The target is ComE operon protein 2, a bacterial protein.

Target sequence: MERISWNQYFMAQSHLLALRSTCERLAVGATIVRDKRIIAGGYNGSIAGDVHCADVGCYVIDHHCVRTIHAEMNAILQCAKFGAPTADAEIYVTHFPCLHCCKAIIQAGIRTVYYAKRL

Starting nanobody, numbered sequentially along the chain like the target: EVKLVESGGGLVQPGGSLRLSCAASGSLLDFYLAGWYRQTPGKQRDLVADIASDGTTDYGDSVKGRFTISRDNTKNTVYLQMNSLKPEDTAVYYCYGLEFKGRIYWGQGTQVTVSS

Predicted structure:
């Protein structure tokens, strides 16, 4: 029986996070990894205390629900909130990031984006 | 593995122009996003300009109207035309690219110095 690869392991963690998503259009999960340690994770959801798309429907602009924060951004913000450096980290995302999130990932100094599906 | 190689940096007088080139060792069609950041000593890298695979461009506020980014997929090269250069444009300019495969590449950097 073969051990799963690190890439398979971290992507599976991102898929588990996606199961917590409140977005009716697309459930996305993201895991930020440094030195084979998970330092943050996120799923797309409303800001704390706001309504969820499952309760009131999505507000869509440019093919994206803007009521929620993207999984990638939530993961990066978790690093900022709790003081984990993102430079030279890797990010595992269930779906290819939108352009805005790609720029945030680059700005955060993340060196590699792994994804499972294109949109 | 793709390599990004910058050229065209140097010393220029205020009001002058330079054109930076970033040559990819592989196909530029494999990149979702490519562009330049710059860094002055003691500061974080700041976005200068980038261009997405669909041609969408973005510019830093301080360079908008003076700099123009373009890409030539047949030469696998991204260009930055820098006009009306100012002393505050002095920095190391880094080419970068994000592949559709998710790898992020950075060039070695090229020095641009604008001196009165």
């Amino acid at each position: 029986m073969e051990r799963i690869s690190w890439n398979q392991y971290f992507m599976a963690q991102s898929h588990l996070l996606a199961l917590r998503s409140t977005c009716e259009r697309l459930a996305v999960g993201a895991t930020i990894v440094r030195d084979k340690r998970i330092i943050a994770g996120g799923y797309n959801g409303s800001i704390a205390g706001d309504v969820h798309c499952a309760d009131v429907g999505c507000y869509v602009i440019d093919h994206h629900c803007v009521r929620t924060i993207h999984a990638e951004m939530n993961a990066i913000l978790q690093c900022a909130k709790f003081g984990a450096p993102t430079a030279d980290a890797e990010i595992y995302v269930t779906h290819f990031p939108c352009l805005h999130c790609c720029k945030a990932i680059i700005q955060a100094g993340i060196r590699t984006v792994y994804y499972a599906k294109r949109l | 593995e793709v390599k990004l190689v910058e050229s065209g940096g140097g010393l220029v007088q205020p009001g002058g122009s330079l054109r930076l080139s970033c040559a990819a060792s592989g196909s530029l069609l494999d990149f979702y996003l490519a562009g330049w950041y710059r860094q002055t000593p003691g500061k974080q890298r700041d976005l200068v300009a980038d261009i997405a695979s669909d041609g969408t461009t973005d510019y830093g506020d301080s360079v908008k109207g003076r700099f123009t980014i373009s890409r030539d997929n047949t030469k696998n090269t991204v260009y930055l035309q820098m006009n009306s250069l100012k002393p505050e444009d002095t920095a190391v300019y880094y080419c970068y690219g994000l592949e559709f495969k998710g790898r992020i590449y950075w060039g070695q950097g090229t020095q641009v110095t604008v001196s009165s």

All structures and binding effects described here came from computational predictions, and none was measured.

The first variant was Tyr32Ser, in the binder's CDR1, where the tyrosine rested against the target's Phe96, Leu99 and Cys102. It was predicted to bind worse than the starting design, which remained the incumbent, or best design so far. The complex could not be modelled with confidence. Serine was probably too small and polar to cover this hydrophobic patch as the ring had.

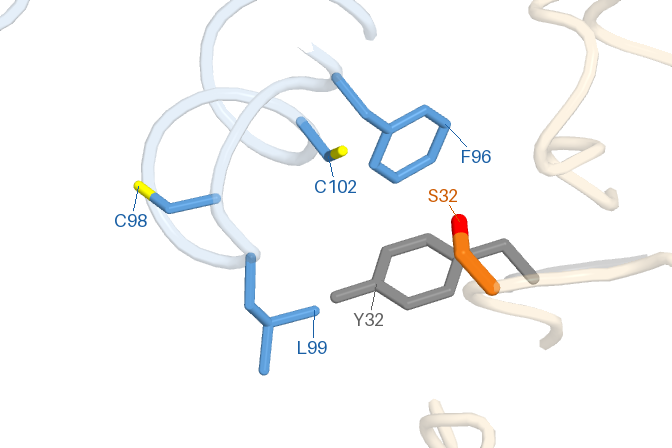
Tyr32Ser beside the target's Phe96, Cys98, Leu99 and Cys102, with the old side chain in gray, the new one in orange and target residues in blue. Here and below, any dashes link polar atoms that lie close in one sampled model; the text counts only contacts that most of the models share.

Ile104Asn changed a CDR3 residue that lay against the target's Arg111 and shared a backbone hydrogen bond with it. The calculation strongly disfavored the swap and gave no dependable binding geometry. Asparagine has the same backbone groups, so the likelier cause was the loss of a nonpolar, strand-favoring side chain that supported the pairing.

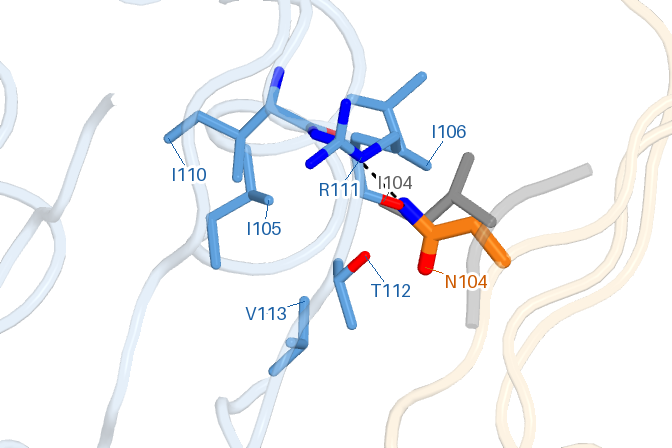
Ile104Asn among the target's Ile105, Ile106, Ile110, Arg111 and Val113.

Next came Asp58Asn + Lys101Gly. Asp58, in CDR2, formed a salt bridge with the target's Lys103, while Lys101, in CDR3, only grazed the target's Val113 and Tyr115. The variant underperformed badly in silico, and its placement was uncertain. Neutralizing the aspartate could have weakened the attraction to the lysine, and glycine could have loosened the loop, but the two effects could not be separated.

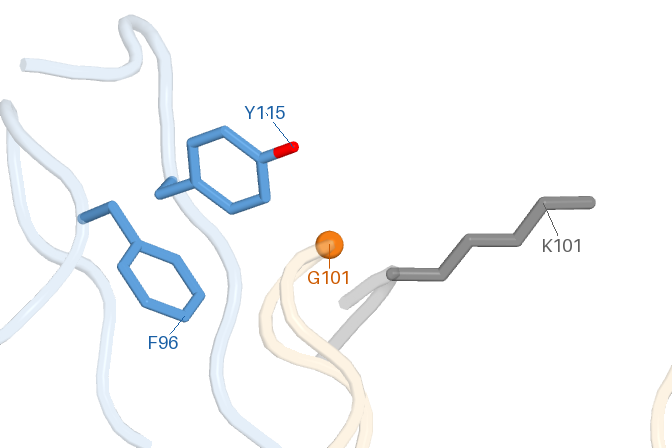
Lys101Gly near the target's Phe96 and Tyr115.

Phe100Asp replaced a CDR3 ring that leaned on the target's Arg118, at a position whose backbone hydrogen-bonded to the target's Tyr115. This variant was predicted to bind better and became the incumbent. Asp100 kept the backbone bond and formed a salt bridge with Arg118, although the binder's Leu98 lost contact with the target's Ile106. A complementary charge apparently suited the arginine better than an aromatic face did.

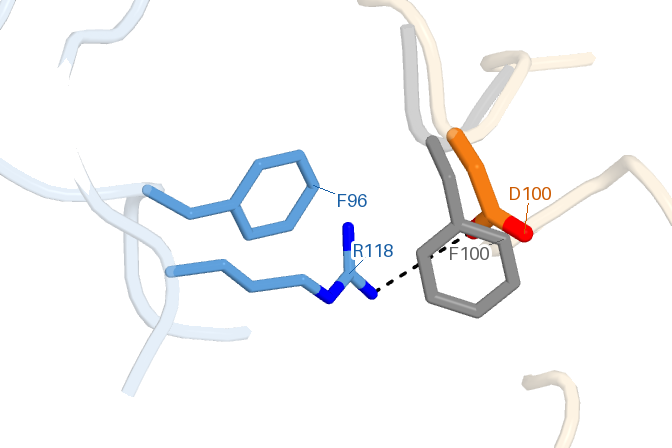
Phe100Asp with the target's Phe96 and Arg118.

Asp50Asn + Tyr96Phe altered Asp50 in CDR2, another salt-bridge partner of the target's Lys103, and Tyr96 in CDR3, which contacted the target's Ile106. The pair was heavily disfavored by the calculation, and no reliable complex emerged. Losing the negative charge seemed a larger chemical change than losing the tyrosine hydroxyl, though neither swap was tested alone.

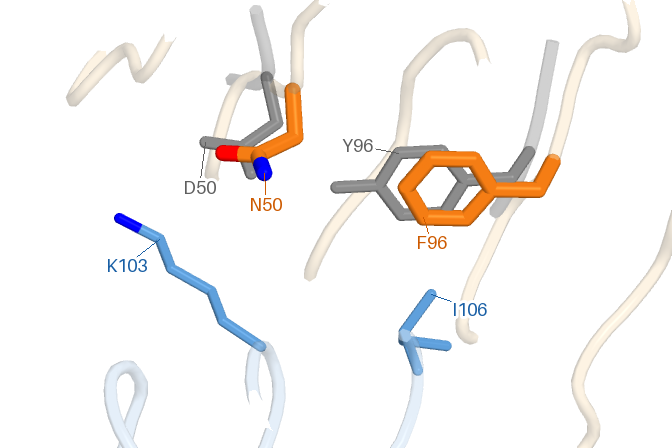
Asp50Asn + Tyr96Phe with the target's Lys103 and Ile106.

In Ala52Ile + Ile104Gln, the CDR2 alanine had touched the target's Leu99. The binder's Ile104 by now lay against both Ile106 and Arg111 of the target and retained its backbone bond to Arg111. Predicted binding was far worse, with no trustworthy arrangement of the two chains. A polar residue at 104 echoed the earlier asparagine result, but crowding by the isoleucine at 52 could also have contributed.

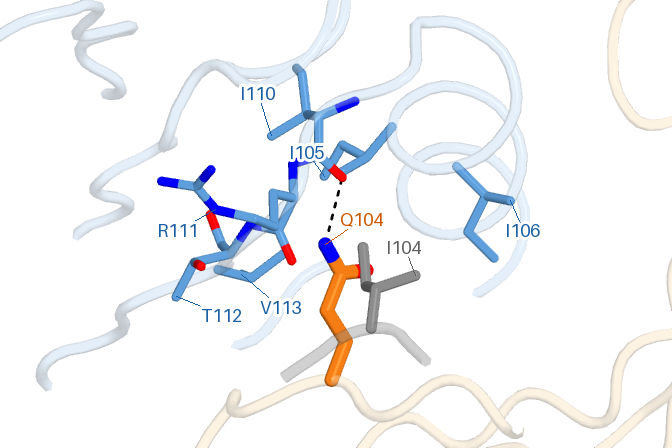
Ile104Gln among the target's Ile105, Ile106, Ile110, Arg111 and Val113.

Ala52Val changed only the alanine facing the target's Leu99. It outperformed the incumbent in silico and was carried forward alongside Asp100. Valine touched the same leucine and gained no new partner. Its extra methyl groups probably filled the space more fully and buried more nonpolar surface.

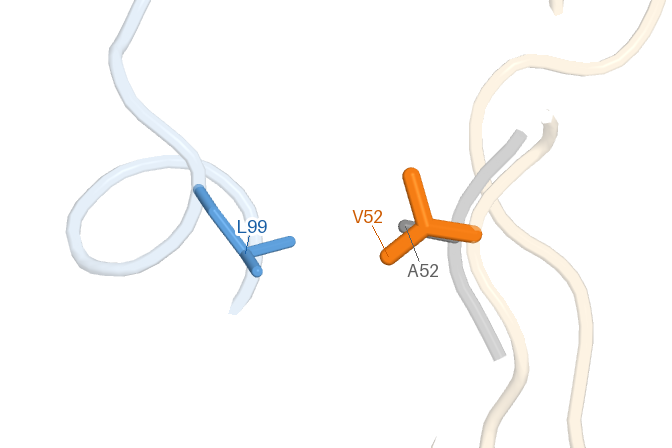
Ala52Val next to the target's Leu99.

Asp50Tyr put an aromatic ring in place of an aspartate paired with the target's Lys103. The variant was predicted to bind much worse, and the model did not settle on a credible interface. The swap removed a charge and added bulk at once. Together with the earlier variant containing Asn50, it suggested that the lysine needed an acidic partner here.

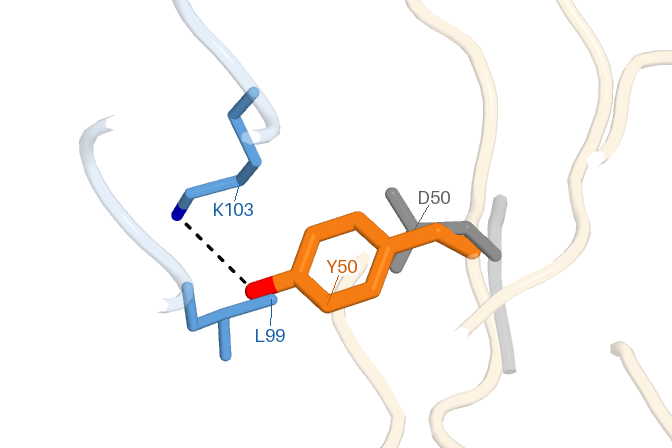
Asp50Tyr near the target's Leu99 and Lys103.

Gly102Ser added a small side chain in CDR3, where the glycine made a backbone-to-backbone hydrogen bond with the target's Val113. The calculation disfavored it by a wide margin and left the binding mode unresolved. Glycine allows close approach and backbone angles that other residues adopt poorly, and either property might have been needed to lay the loop against this target strand.

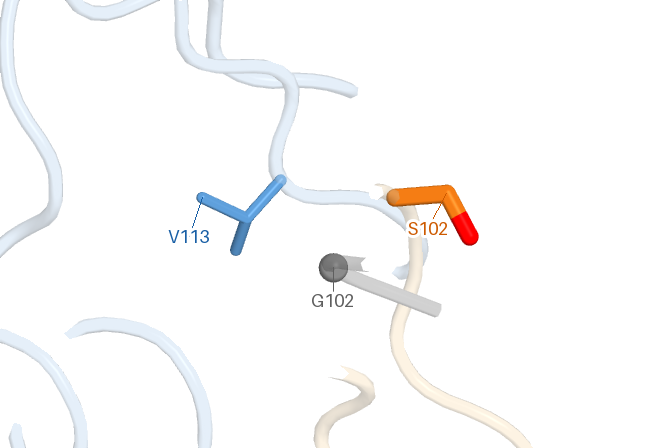
Gly102Ser beside the target's Val113.

Tyr96Ser + Leu98Phe changed neighboring CDR3 side chains. In the incumbent, Tyr96 contacted the target's Ile106 and Leu98 contacted the target's Cys102. The calculation favored the variant, and both swaps joined the incumbent. The binder's new Phe98 reached across the target's Phe96, Cys102, Ile106 and Val113, while Ser96 only brushed Ile106. A hydrogen bond from the binder's framework Tyr37 to the target's Gln107 disappeared. The larger ring plausibly filled a hydrophobic hollow, perhaps with room freed by the serine, but the gain belonged to the pair as tested.

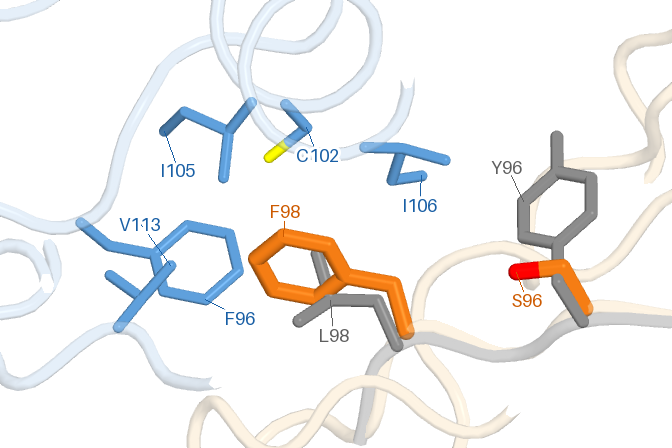
Tyr96Ser + Leu98Phe with the target's Phe96, Cys102, Ile105, Ile106 and Val113.

Tyr32Gln returned to the CDR1 ring covering the target's Phe96, Leu99 and Cys102. This variant fell far short of the incumbent in silico and could not be placed reliably. Glutamine reaches farther than serine, yet neither substituted for tyrosine, which suggested that the patch needed a broad, largely nonpolar face.

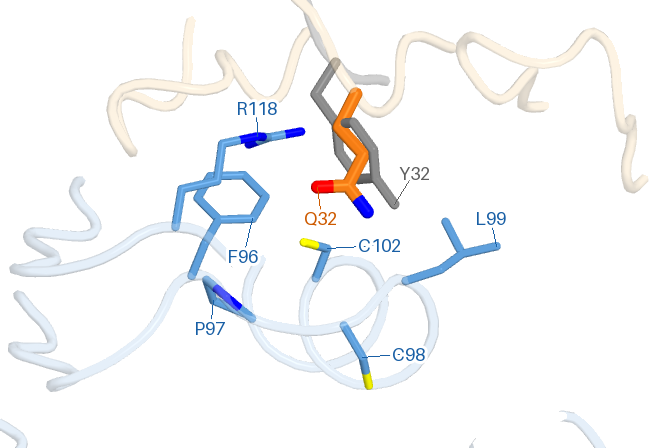
Tyr32Gln near the target's Phe96, Pro97, Cys98, Leu99, Cys102 and Arg118.

Asp58Gln lengthened and neutralized the CDR2 side chain that formed a salt bridge with the target's Lys103. It was predicted to bind worse. Gln58 still reached the lysine, but through a hydrogen bond. The missing charge, the extra length or both could have accounted for the decline.

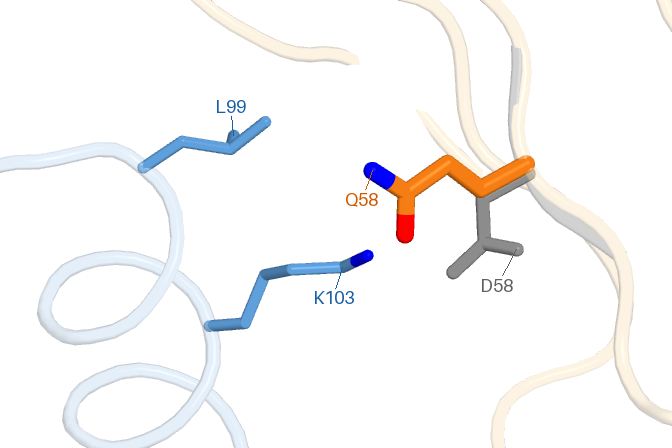
Asp58Gln with the target's Leu99 and Lys103.

Phe98Ile replaced the binder ring that spanned the target's Phe96, Cys102, Ile106 and Val113. The calculation strongly disfavored it. Isoleucine nevertheless touched the same residues. The binder's Leu33 even gained contacts with the target's Cys102 and Lys103, and Asp100 gained a backbone hydrogen bond to the target's Arg118. The contacts therefore did not explain the result. One possibility was that a smaller, branched side chain filled the site less snugly than the flat ring.

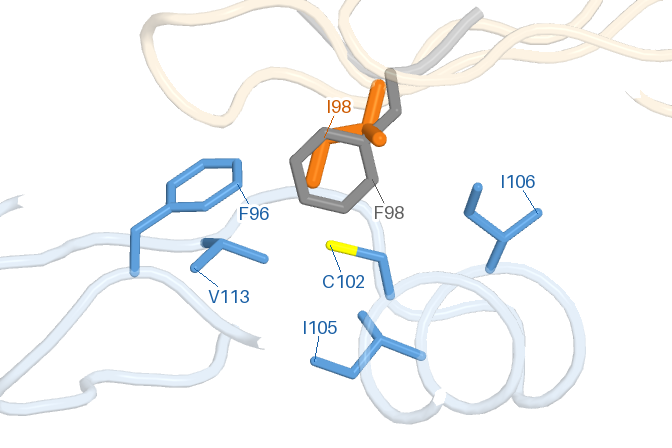
Phe98Ile among the target's Phe96, Cys102, Ile105, Ile106 and Val113.

Arg103Asp reversed the charge of a binder CDR3 residue that made only glancing contact with the target's Arg111 and Thr112. Predicted binding was essentially unchanged, and the incumbent kept its arginine. The aspartate was just as peripheral and formed no salt bridge with Arg111. An opposite charge in the neighborhood apparently offered little unless the side chains actually met.

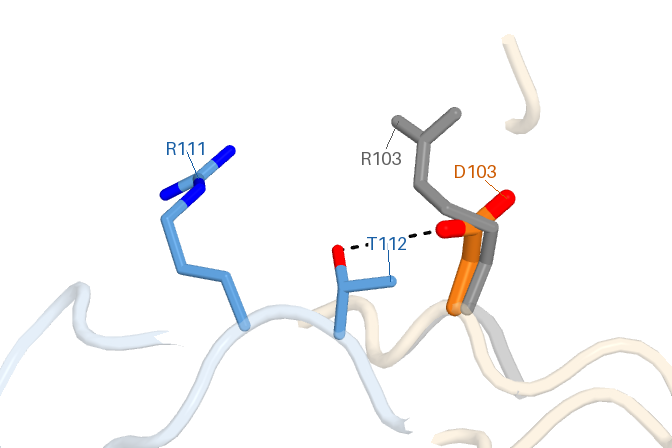
Arg103Asp near the target's Arg111 and Thr112.

Ile104Ser shortened the binder side chain lying against the target's Ile106 and Arg111, at the position whose backbone paired with Arg111. The variant greatly underperformed in silico and yielded no convincing complex. Serine, asparagine and glutamine differ in length but are all polar, so the likely common problem was loss of the hydrophobic contact beside the backbone bond.

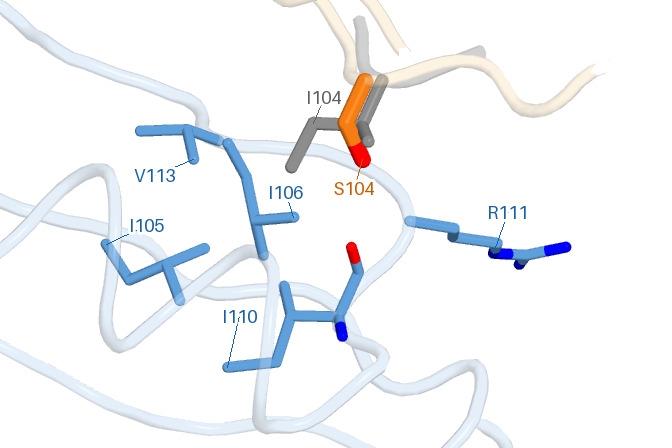
Ile104Ser laid onto the earlier design's pose, with the target's Ile105, Ile106, Ile110, Arg111 and Val113.

Asp58Glu added a methylene group to the binder aspartate paired with the target's Lys103. The swap was disfavored by the calculation. Glu58 preserved the salt bridge, so the contacts alone did not account for the drop. Since glutamine had also fallen short, the shorter aspartate may have held its charge at a better distance, with less flexibility to give up on binding.

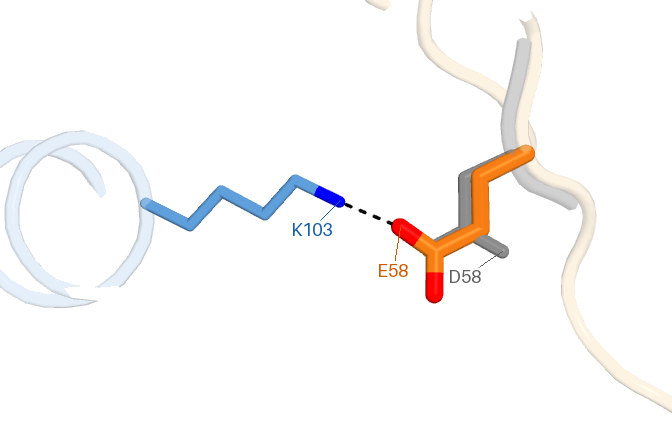
Asp58Glu beside the target's Lys103.

Tyr32Thr + Asp58Tyr changed both the binder ring over the target's Phe96, Leu99 and Cys102 and the aspartate bridging to the target's Lys103. The combination was predicted to bind far worse, and its docking was ambiguous. Single swaps at each position had already been unfavorable, so either change might have been responsible.

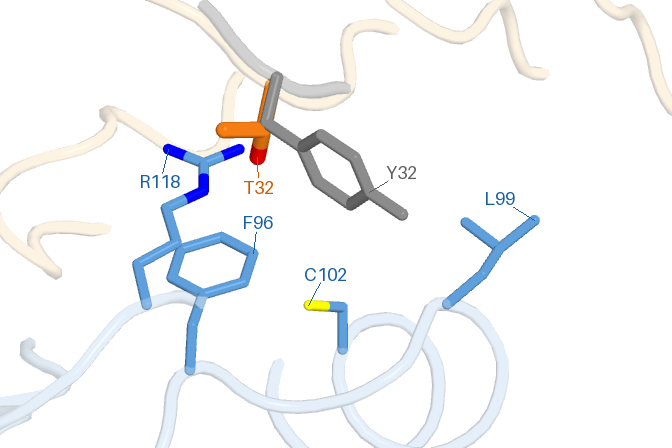
Tyr32Thr laid onto the earlier design's pose, with the target's Phe96, Leu99, Cys102 and Arg118.

Lys101Met + Gly102Ile altered consecutive CDR3 residues. The lysine had scarcely reached the target's Val113 and Tyr115, whereas the glycine backbone was bonded to Val113. In silico the variant performed much worse than the incumbent, with no well-defined interface. The serine result made the branched side chain at 102 the likelier cause, although a contribution from methionine could not be excluded.

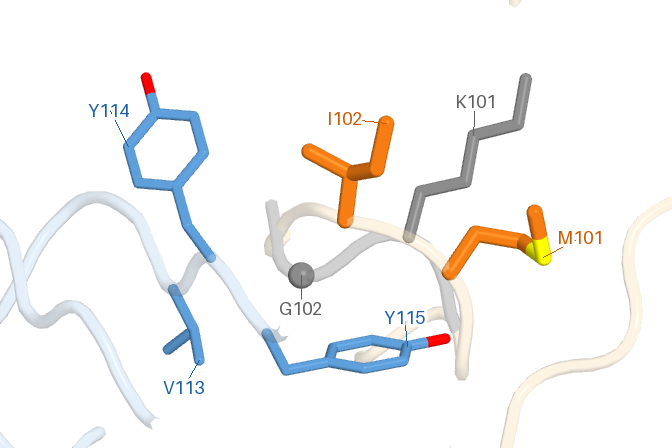
Lys101Met + Gly102Ile along the target's Val113, Tyr114 and Tyr115.

Gly102Tyr placed a large ring at the binder position whose backbone paired with the target's Val113. It was sharply disfavored by the calculation, which again offered no reliable geometry. Small polar, branched and aromatic residues had now all appeared here in much poorer variants, suggesting that the loop depended on having no side chain at this position.

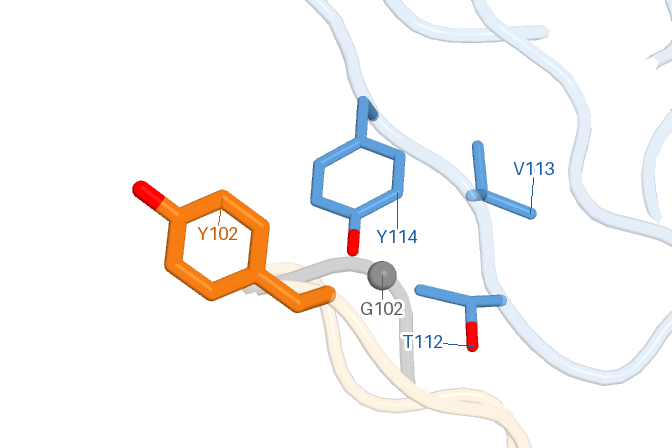
Gly102Tyr beside the target's Thr112, Val113 and Tyr114.

The best design overall carried Ala52Val + Tyr96Ser + Leu98Phe + Phe100Asp. It was predicted to bind far better than the starting nanobody, and its interface was modelled with confidence.

Final sequence: EVKLVESGGGLVQPGGSLRLSCAASGSLLDFYLAGWYRQTPGKQRDLVADIVSDGTTDYGDSVKGRFTISRDNTKNTVYLQMNSLKPEDTAVYYCSGFEDKGRIYWGQGTQVTVSS

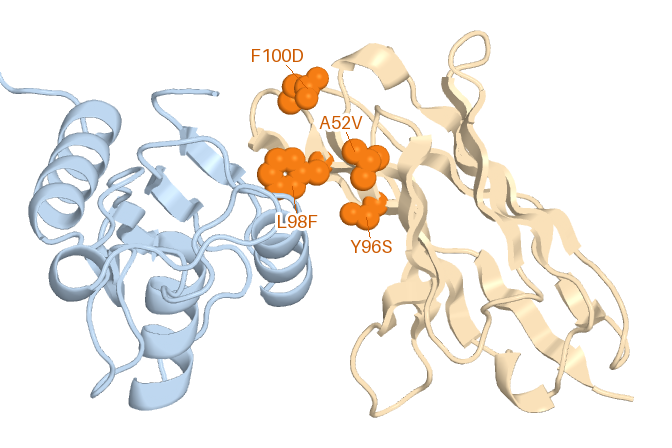
The whole final complex, with the target in pale blue, the binder in pale orange and the side chains that differ from the start as orange spheres.

Taken together, the predictions favored a binder that covered the target's helical Leu99, Cys102 and Ile106, along with the nearby Phe96, with closely fitting nonpolar surface. On the binder, this meant aromatic rings at 32 and 98, with Phe98 introduced alongside the small Ser96, as well as valine at 52 and isoleucine at 104. The binder's Leu33, Tyr37 and Trp106 added to this cover, and its Arg45 made a backbone hydrogen bond to the target's Gln107, though none of these was varied.

The predictions also favored aspartates placed where they could reach the target's basic residues: binder positions 50 and 58 for Lys103, and position 100 for Arg118. CDR3 was further anchored by backbone hydrogen bonds from Asp100, Gly102 and Ile104 to the target's Tyr115, Val113 and Arg111, respectively.

The binder changes to avoid, according to the calculations, were polar replacements for Tyr32 or Ile104, isoleucine in place of Phe98, a side chain at 102, a bulky neutral residue at 50, and a longer residue at 58, even an acidic one. Reversing the charge at the binder's peripheral position 103 brought no predicted benefit.